Reading a minibinder interface on a RatA family toxin

A phenylalanine on a strand, neighbored by a serine-bearing loop and an isoleucine-rich helix, marked the site studied here. The target was a bacterial RatA family toxin from a type II toxin-antitoxin system, possibly just one domain of it, and the binder was a helical miniprotein of 93 residues. Every structure was a computer model, and every effect on binding was a prediction made by scoring the modelled interface.

Target sequence: MPVKKITKIFNYSKKDLIELVLKIDDYKIFLPWCINSKILTCDKNKEDLKITADLEIGFKSFREVYTSKVFYDNKNSKIEVTSVSGNIKKLLNIWEFESIDKKSCNVNFFIDIELKNPIINIIFSKFFNYGFEKILNSFEQRARETIKY

Starting binder sequence: NNSRELNEIARALKNKNISAAELARLLQRLVRIERHLARILARRKARRARRRRSSSSSSSSSSSSSSDSEDDAELEKKRAEAVELAKKIVKKL

Folding the sequences together gives this model.
């Protein structure tokens, strides 16, 4: 799959958006390709977080399972996601959050993902052509449903 | 018998009335074939790496090592065929 960079303005605070992205257990509720998601460990060091999570992604009957490592860097308002194990050849996903004002935030999103099975990559590339923009739109829709000002 | 299964899938794709459900089933078969072939190739690569590490100075070597190389090329060709069939199915979906 190609590397993707997206910048999008959300009408929600930096704090609320970071909390939304870190709620990995909820991903199965609103992300269209996420079949299951579960936080396994969450370790806090001062204001930083280190999370491991199991994810099952799928489209129709095709499934891949992997474990991700998530690092929240509080000082830099940054979330970095990598793969630890599973059917992922590589994963690097970076979220950067920049407040515009009290109720709006600029989000920089980067993703580089490759699955081990080349046929699964073909399937996901076809049906994820606009899929990473759909990821951010799904987070925005979730924010509308769960974050009230 | 991966050649037979790949030929069966190729023939099934000539049916212009093939349903989306049948296309998805064929795609699942191709995913399994690719995984199987990838595992075989990985095991052979690991065996070759172990043989190199145990570098014996004995000169009474078997002549069968070249047939592994030819088999690997055939397996890679079958993996490539599976990928090409998957591309055709995805275009129909």
């Amino acid at each position: 799959m190609p590397v993707k960079k997206i910048t999008k303005i959300f009408n929600y605070s930096k704090k609320d958006l970071i909390e939304l992205v870190l709620k990995i257990d909820d991903y199965k509720i609103f992300l269209p390709w996420c079949i299951n998601s579960k936080i396994l460990t969450c370790d806090k060091n001062k204001e930083d977080l280190k999370i491991t999570a199991d994810l099952e992604i799928g489209f129709k009957s095709f499934r891949e399972v992997y474990t991700s490592k998530v690092f929240y860097d509080n000082k830099n308002s940054k979330i970095e996601v990598t793969s630890v194990s599973g059917n992922i050849k590589k994963l690097l996903n970076i979220w950067e959050f920049e407040s515009i004002d009290k109720k709006s935030c600029n989000v920089n999103f980067f993703i580089d993902i490759e699955l081990k099975n080349p046929i699964i990559n073909i399937i996901f590339s076809k049906f994820f052509n606009y899929g990473f923009e759909k990821i951010l739109n799904s987070f925005e829709q979730r924010a509308r449903e769960t974050i009230k000002y | 018998n991966n050649s037979r299964e790949l030929n069966e899938i190729a023939r099934a794709l000539k049916n212009k009335n093939i349903s989306a459900a049948e296309l998805a089933r064929l795609l699942q078969r191709l995913v399994r074939i690719e995984r199987h072939l990838a595992r075989i190739l990985a095991r052979r690569k690991a065996r070759r790496a172990r043989r190199r590490r145990s570098s014996s100075s004995s000169s009474s070597s078997s002549s069968s090592s070249s047939s592994d190389s030819e088999d690997d090329a055939e397996l890679e060709k079958k993996r490539a065929e599976a990928v090409e069939l998957a591309k055709k199915i995805v275009k129909k979906l």

The binder's second helix initially laid Leu27, Gln28 and Val31 against that phenylalanine, the target's Phe62, with Glu34 and Arg35 making polar contacts farther along. Its third helix set Val83, Ala86, Lys87 and Val90 along the target helix from Pro118 to Lys126. Swaps always refer to the binder, and each design was built on and compared with the baseline, the best design up to that point.

A86V/K87L was predicted to diminish binding severely. In the third helix, Ala86 had rested against the target's Ile119 and Lys87 against its Ile122, but the variant could not be placed on the target with confidence. Greasier side chains might seem natural partners for isoleucines. However, valine branches close to the backbone and may have crowded a space sized for alanine, while leucine gave up lysine's flexible, charged arm. Either swap could have been responsible.

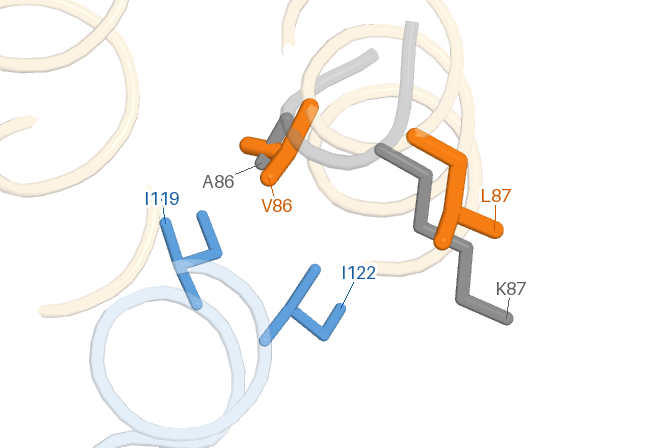
A86V/K87L beside the target's Ile119 and Ile122, with old side chains in gray, new ones in orange and target residues in blue. Throughout, dashed lines are the polar contacts of just the one model drawn; only those that persist from model to model count as bonds in the text.

E5D/Q28E came out about level with the baseline by the score, and was not kept. Position 5, in the first helix, had no lasting contact with the target as either acid. Glu28 reproduced what Gln28 had done, hydrogen bonding to the target's Ser61 and leaning on Phe62. Glutamate and glutamine have nearly the same shape and both accept hydrogen bonds, which probably explains the easy exchange.

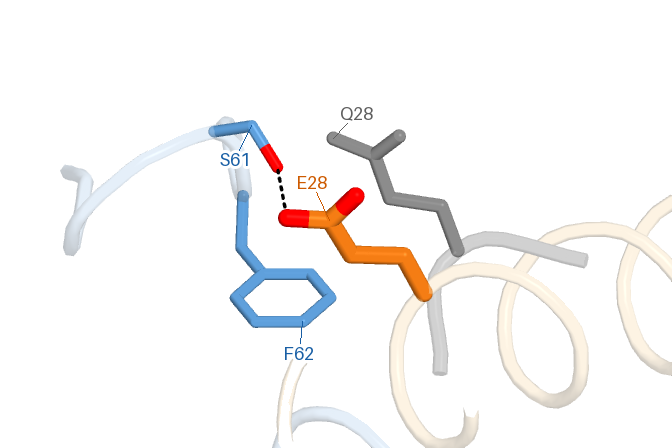
Q28E with the target's Ser61 and Phe62.

The calculation had no real preference between R4A/Q28E/S60E and the baseline, which stayed in place. Glu28 again met the target's Ser61 and Phe62. The binder's position 4, in the first helix, and position 60, in its long serine-rich loop, stayed clear of the target before and after, so their changes in charge had no steady partner to act on.

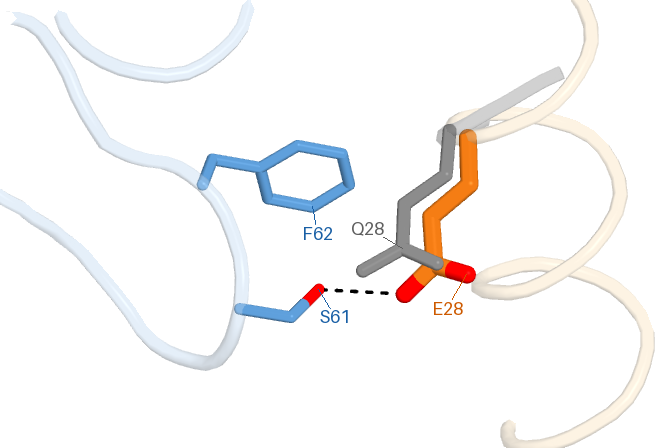
Q28E next to Ser61 and Phe62 of the target.

Q28E/S56P/A86S likewise left predicted binding about where it was, and was set aside. Glu28 behaved as before, and loop position 56 remained off the interface. Ser86 sat against the target's Ile119 just as alanine had, suggesting that a small side chain could fit there even with a hydroxyl. A backbone hydrogen bond between the binder's Val31 and the target's Asn117 disappeared at no evident cost.

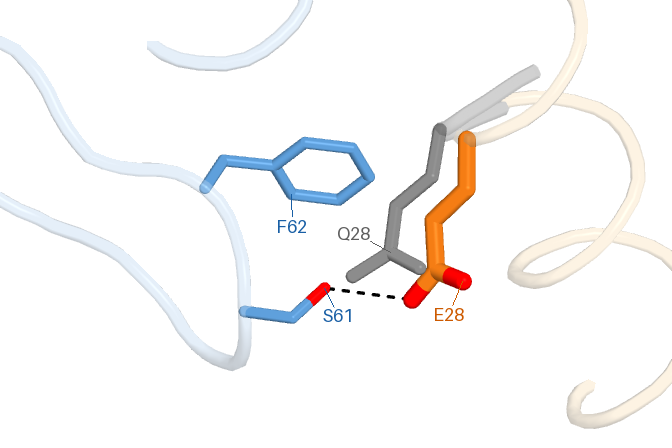
Q28E and the target residues Ser61 and Phe62.

E34R/L93F underperformed in silico and was dropped. Glu34 had hydrogen bonded to the target's Asn117 while lying against Pro118 and Ile119. Arginine preserved the packing but not the hydrogen bond, and Val31's bond to Asn117 also went. At the binder's tip, Leu93 had grazed the target's Phe127, and Phe93 only brushed Lys60, Lys126 and Phe127. Adding positive charge against a lysine-rich target may have hurt, although the two swaps were not tested apart.

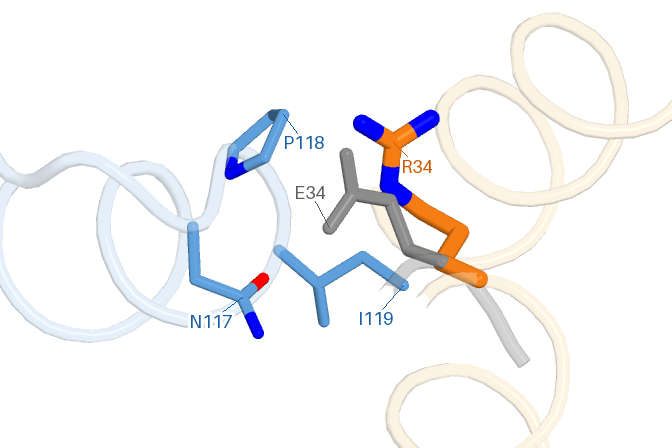
E34R beside the target's Asn117, Pro118 and Ile119.

With R79A/K91Y, the score hardly moved and the baseline stood. Both positions lay in the third helix, at the fringe of the interface. Alanine gave up Arg79's faint contact with the target's Pro118, and Tyr91 skimmed the target's Lys126 as Lys91 had. The new aromatic ring apparently found little surface to cover.

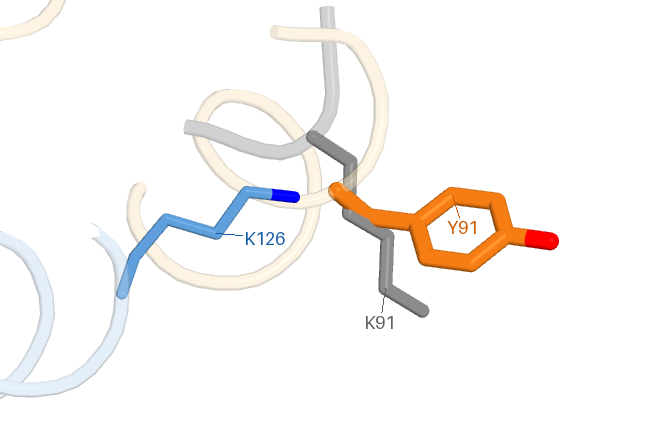
K91Y near the target's Lys126.

L27A/L30R/R79L was strongly disfavored by the calculation, and no reliable bound arrangement emerged. Leu27 had bridged the target's Phe62 and Ile123, while Leu30 had lightly touched Ile119 and Arg79 had grazed Pro118. Alanine would leave a gap in that hydrophobic patch, and Arg30 would bring a charge to its edge. Since position 79 had already tolerated alanine, the two second-helix swaps were the likelier causes.

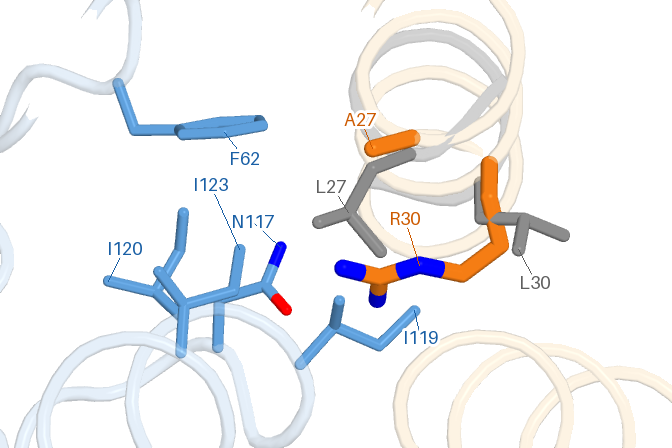
L27A/L30R laid onto the earlier design's pose, with the target's Phe62, Asn117, Ile119, Ile120 and Ile123.

L27D/A82V was far inferior by the score. It too gave no trustworthy model of the complex. Aspartate at position 27 would press a short, charged group against the target's Phe62 and Ile123, shedding water without gaining a polar partner. Valine added bulk in the third helix where Ala82 had only just reached the target's Ile119, so crowding may have contributed as well.

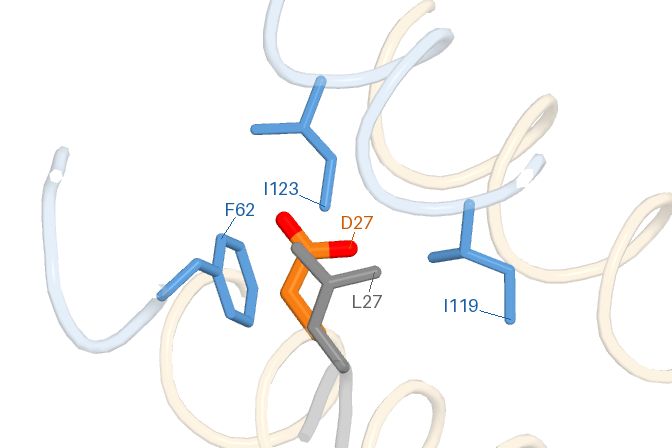
L27D with the target's Phe62, Ile119 and Ile123.

A24F/L37I was predicted to boost binding and became the new baseline. Ala24, in the second helix, had scarcely reached the target's Phe62, whereas Phe24 nestled against Phe59, Lys60, Phe62 and Phe127. A large nonpolar ring suits such an aromatic cluster, and it can also lie along the carbon chain of a lysine. Position 37 made no steady contact in either form, so Phe24 was the probable source of the gain, though it was not tested alone.

The rest of the interface adjusted too. The binder's Glu34 now packed against the target's Asn117, and Arg35 gained a hydrogen bond to the backbone of Arg63. Backbone hydrogen bonds from Val31 to the target's Asn117 and from Val90 to its Lys126 were lost.

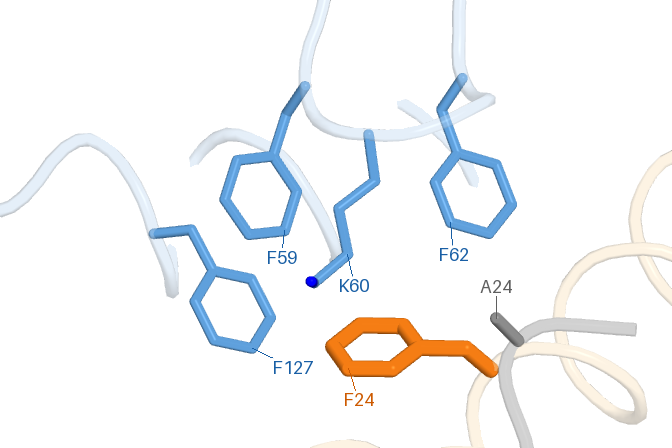
A24F among the target's Phe59, Lys60, Phe62 and Phe127.

R51E/E81R performed much like the new baseline in silico and was not adopted. Neither charge reversal, one in the loop and one in the third helix, involved a residue in regular contact with the target. Arg35's bond to the backbone of the target's Arg63 dropped out, which suggested that little depended on it.

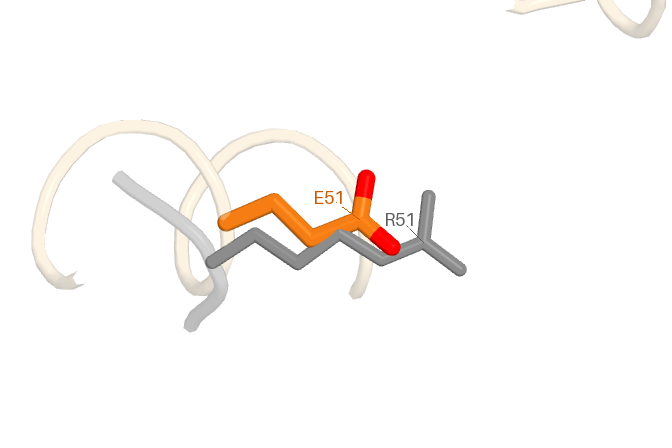
R51E, with no target residue close enough to be drawn.

A20E/S59E was neither favored nor disfavored by the calculation, so the baseline was unchanged. The binder's position 20, in the second helix, and position 59, in the loop, remained away from the target. The added acids found no lasting partner among its many lysines.

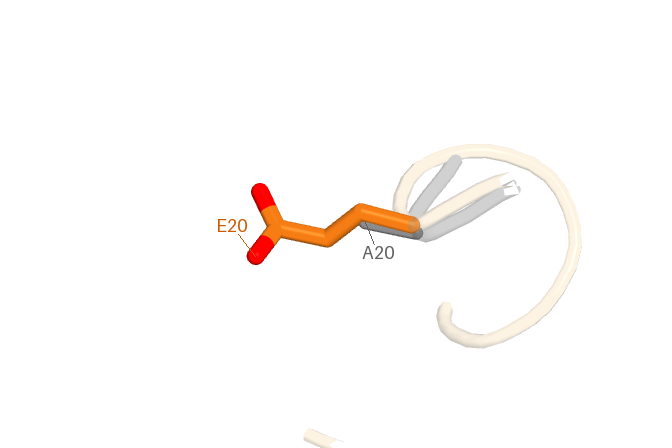
A20E, which lay too far from the target for any of its residues to be drawn.

Q28E/R50G/A82G outperformed the baseline in silico and replaced it. Glu28 kept the familiar contacts with the target's Ser61 and Phe62, loop position 50 stayed out of contact, and Gly82 grazed Ile119 as alanine had. The differences appeared elsewhere. The binder's Val83 and Ala86 gained packing against the target's Ile122, and Val90 recovered its backbone hydrogen bond to Lys126, while Glu34 lost its hydrogen bond to Asn117.

Removing the methyl group at position 82 may have let the third helix settle closer, which would fit the poor showing of the design with valine there. Q28E had appeared in earlier designs without any gain, but no variant separated the effects of these three swaps.

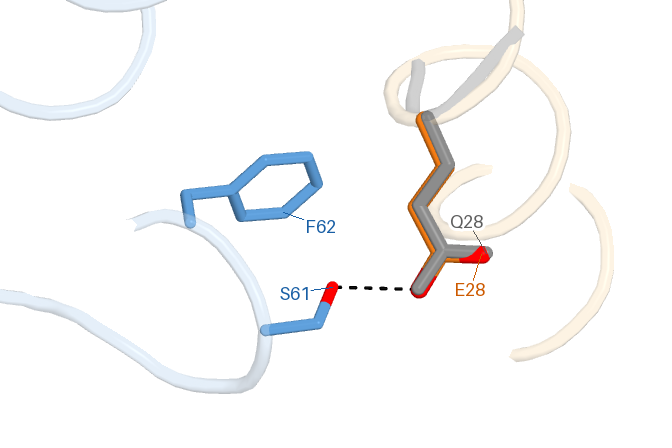
Q28E against the target's Ser61 and Phe62.

For F24Y/L27I/E28K, the calculation predicted a steep fall in binding. All three positions lost their hold on the region around the target's Phe62, and the binder moved to a different pose. Val31 left the target's Ile119 and Ile120, and Glu34 no longer packed against Asn117. Instead, the binder's Asn2 met the target's Lys60, Glu8 formed a salt bridge with Lys134, and Ile9 lay on Phe127. Tyrosine's hydroxyl, isoleucine's different branching and a lysine placed near the target's Lys60 could each have unsettled the original fit.

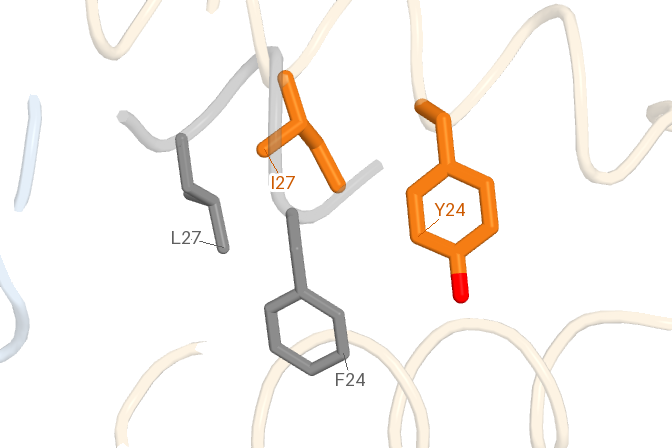
F24Y/L27I with the old binder laid onto the new pose, and no target residue near enough to be drawn.

F24W/L27R fell far below the baseline by the score and yielded no dependable pose. Tryptophan may have been too broad for the space Phe24 had filled among the target's aromatic rings. Arginine put a charge where Leu27 had covered the target's Phe62 and Ile123. Every design that replaced Leu27 had fared very badly, although each carried other swaps too.

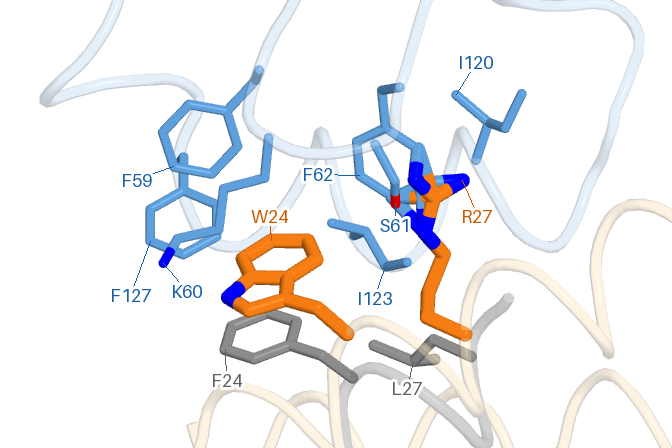
F24W/L27R with the target's Phe59, Lys60, Ser61, Phe62, Ile120, Ile123 and Phe127.

F24E/E28D/L30M was heavily disfavored by the calculation. Glu24 lay against the target's Lys60 and formed a salt bridge with it, but lost the contacts with Phe59, Phe62 and Phe127. Asp28, one carbon shorter than glutamate, only skimmed Ser61 and Phe62 and no longer made the hydrogen bond. Met30 packed against Ile119, as Leu30 had come to do in the baseline, while Ala86 lost the target's Ile122. A new ion pair apparently could not repay so much lost packing.

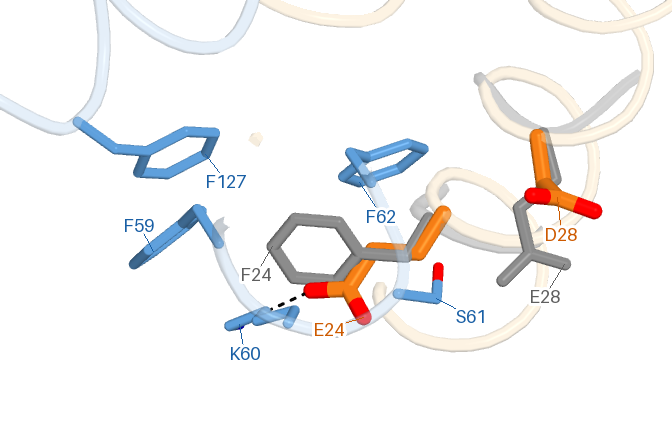
F24E/E28D with the target's Phe59, Lys60, Ser61, Phe62 and Phe127.

The best design overall was therefore the baseline carrying A24F/Q28E/L37I/R50G/A82G. It was far superior to the starting binder by the score, and its interface was modelled with confidence.

Final binder sequence: NNSRELNEIARALKNKNISAAELFRLLERLVRIERHIARILARRKARRAGRRRSSSSSSSSSSSSSSDSEDDAELEKKRAEGVELAKKIVKKL

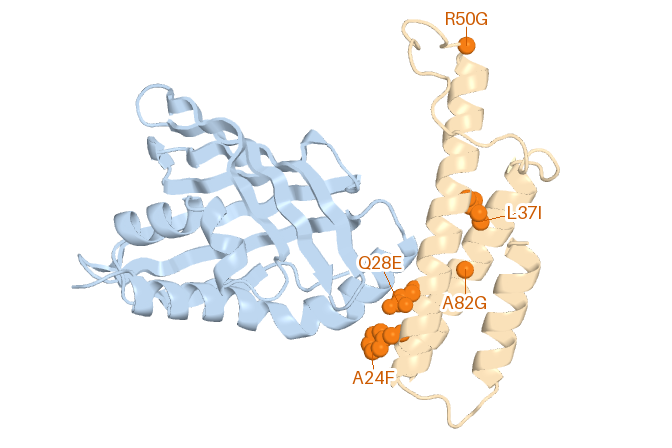
The whole final complex, with the target in pale blue, the binder in pale orange and side chains that differ from the start as orange spheres.

The predictions favored a binder that covered the target's aromatic cluster and isoleucine-rich helix with closely fitting nonpolar side chains. On the binder's second helix, that meant phenylalanine at 24 against Phe59, Phe62 and Phe127, leucine at 27 between Phe62 and Ile123, and hydrophobic residues at 30 and 31 against Ile119. Around this core, glutamate or glutamine at 28 reached the target's Ser61, Glu34 lay along Asn117 to Ile119, and Arg35 paired with the target's Glu64. On the third helix, the favored pattern was small residues at 82 and 86, with Val83, Lys87 and Val90 lining the target's Ile122 and Leu93 just beyond on Phe127.

With the caution that these swaps were all tested in combination, the predictions argued against replacing Leu27, putting charge, a hydroxyl or extra bulk at 24, shortening the side chain at 28, placing positive charge at 28, 30 or 34, and using valine at 82 or 86. Designs that changed only residues away from the interface made little computed difference.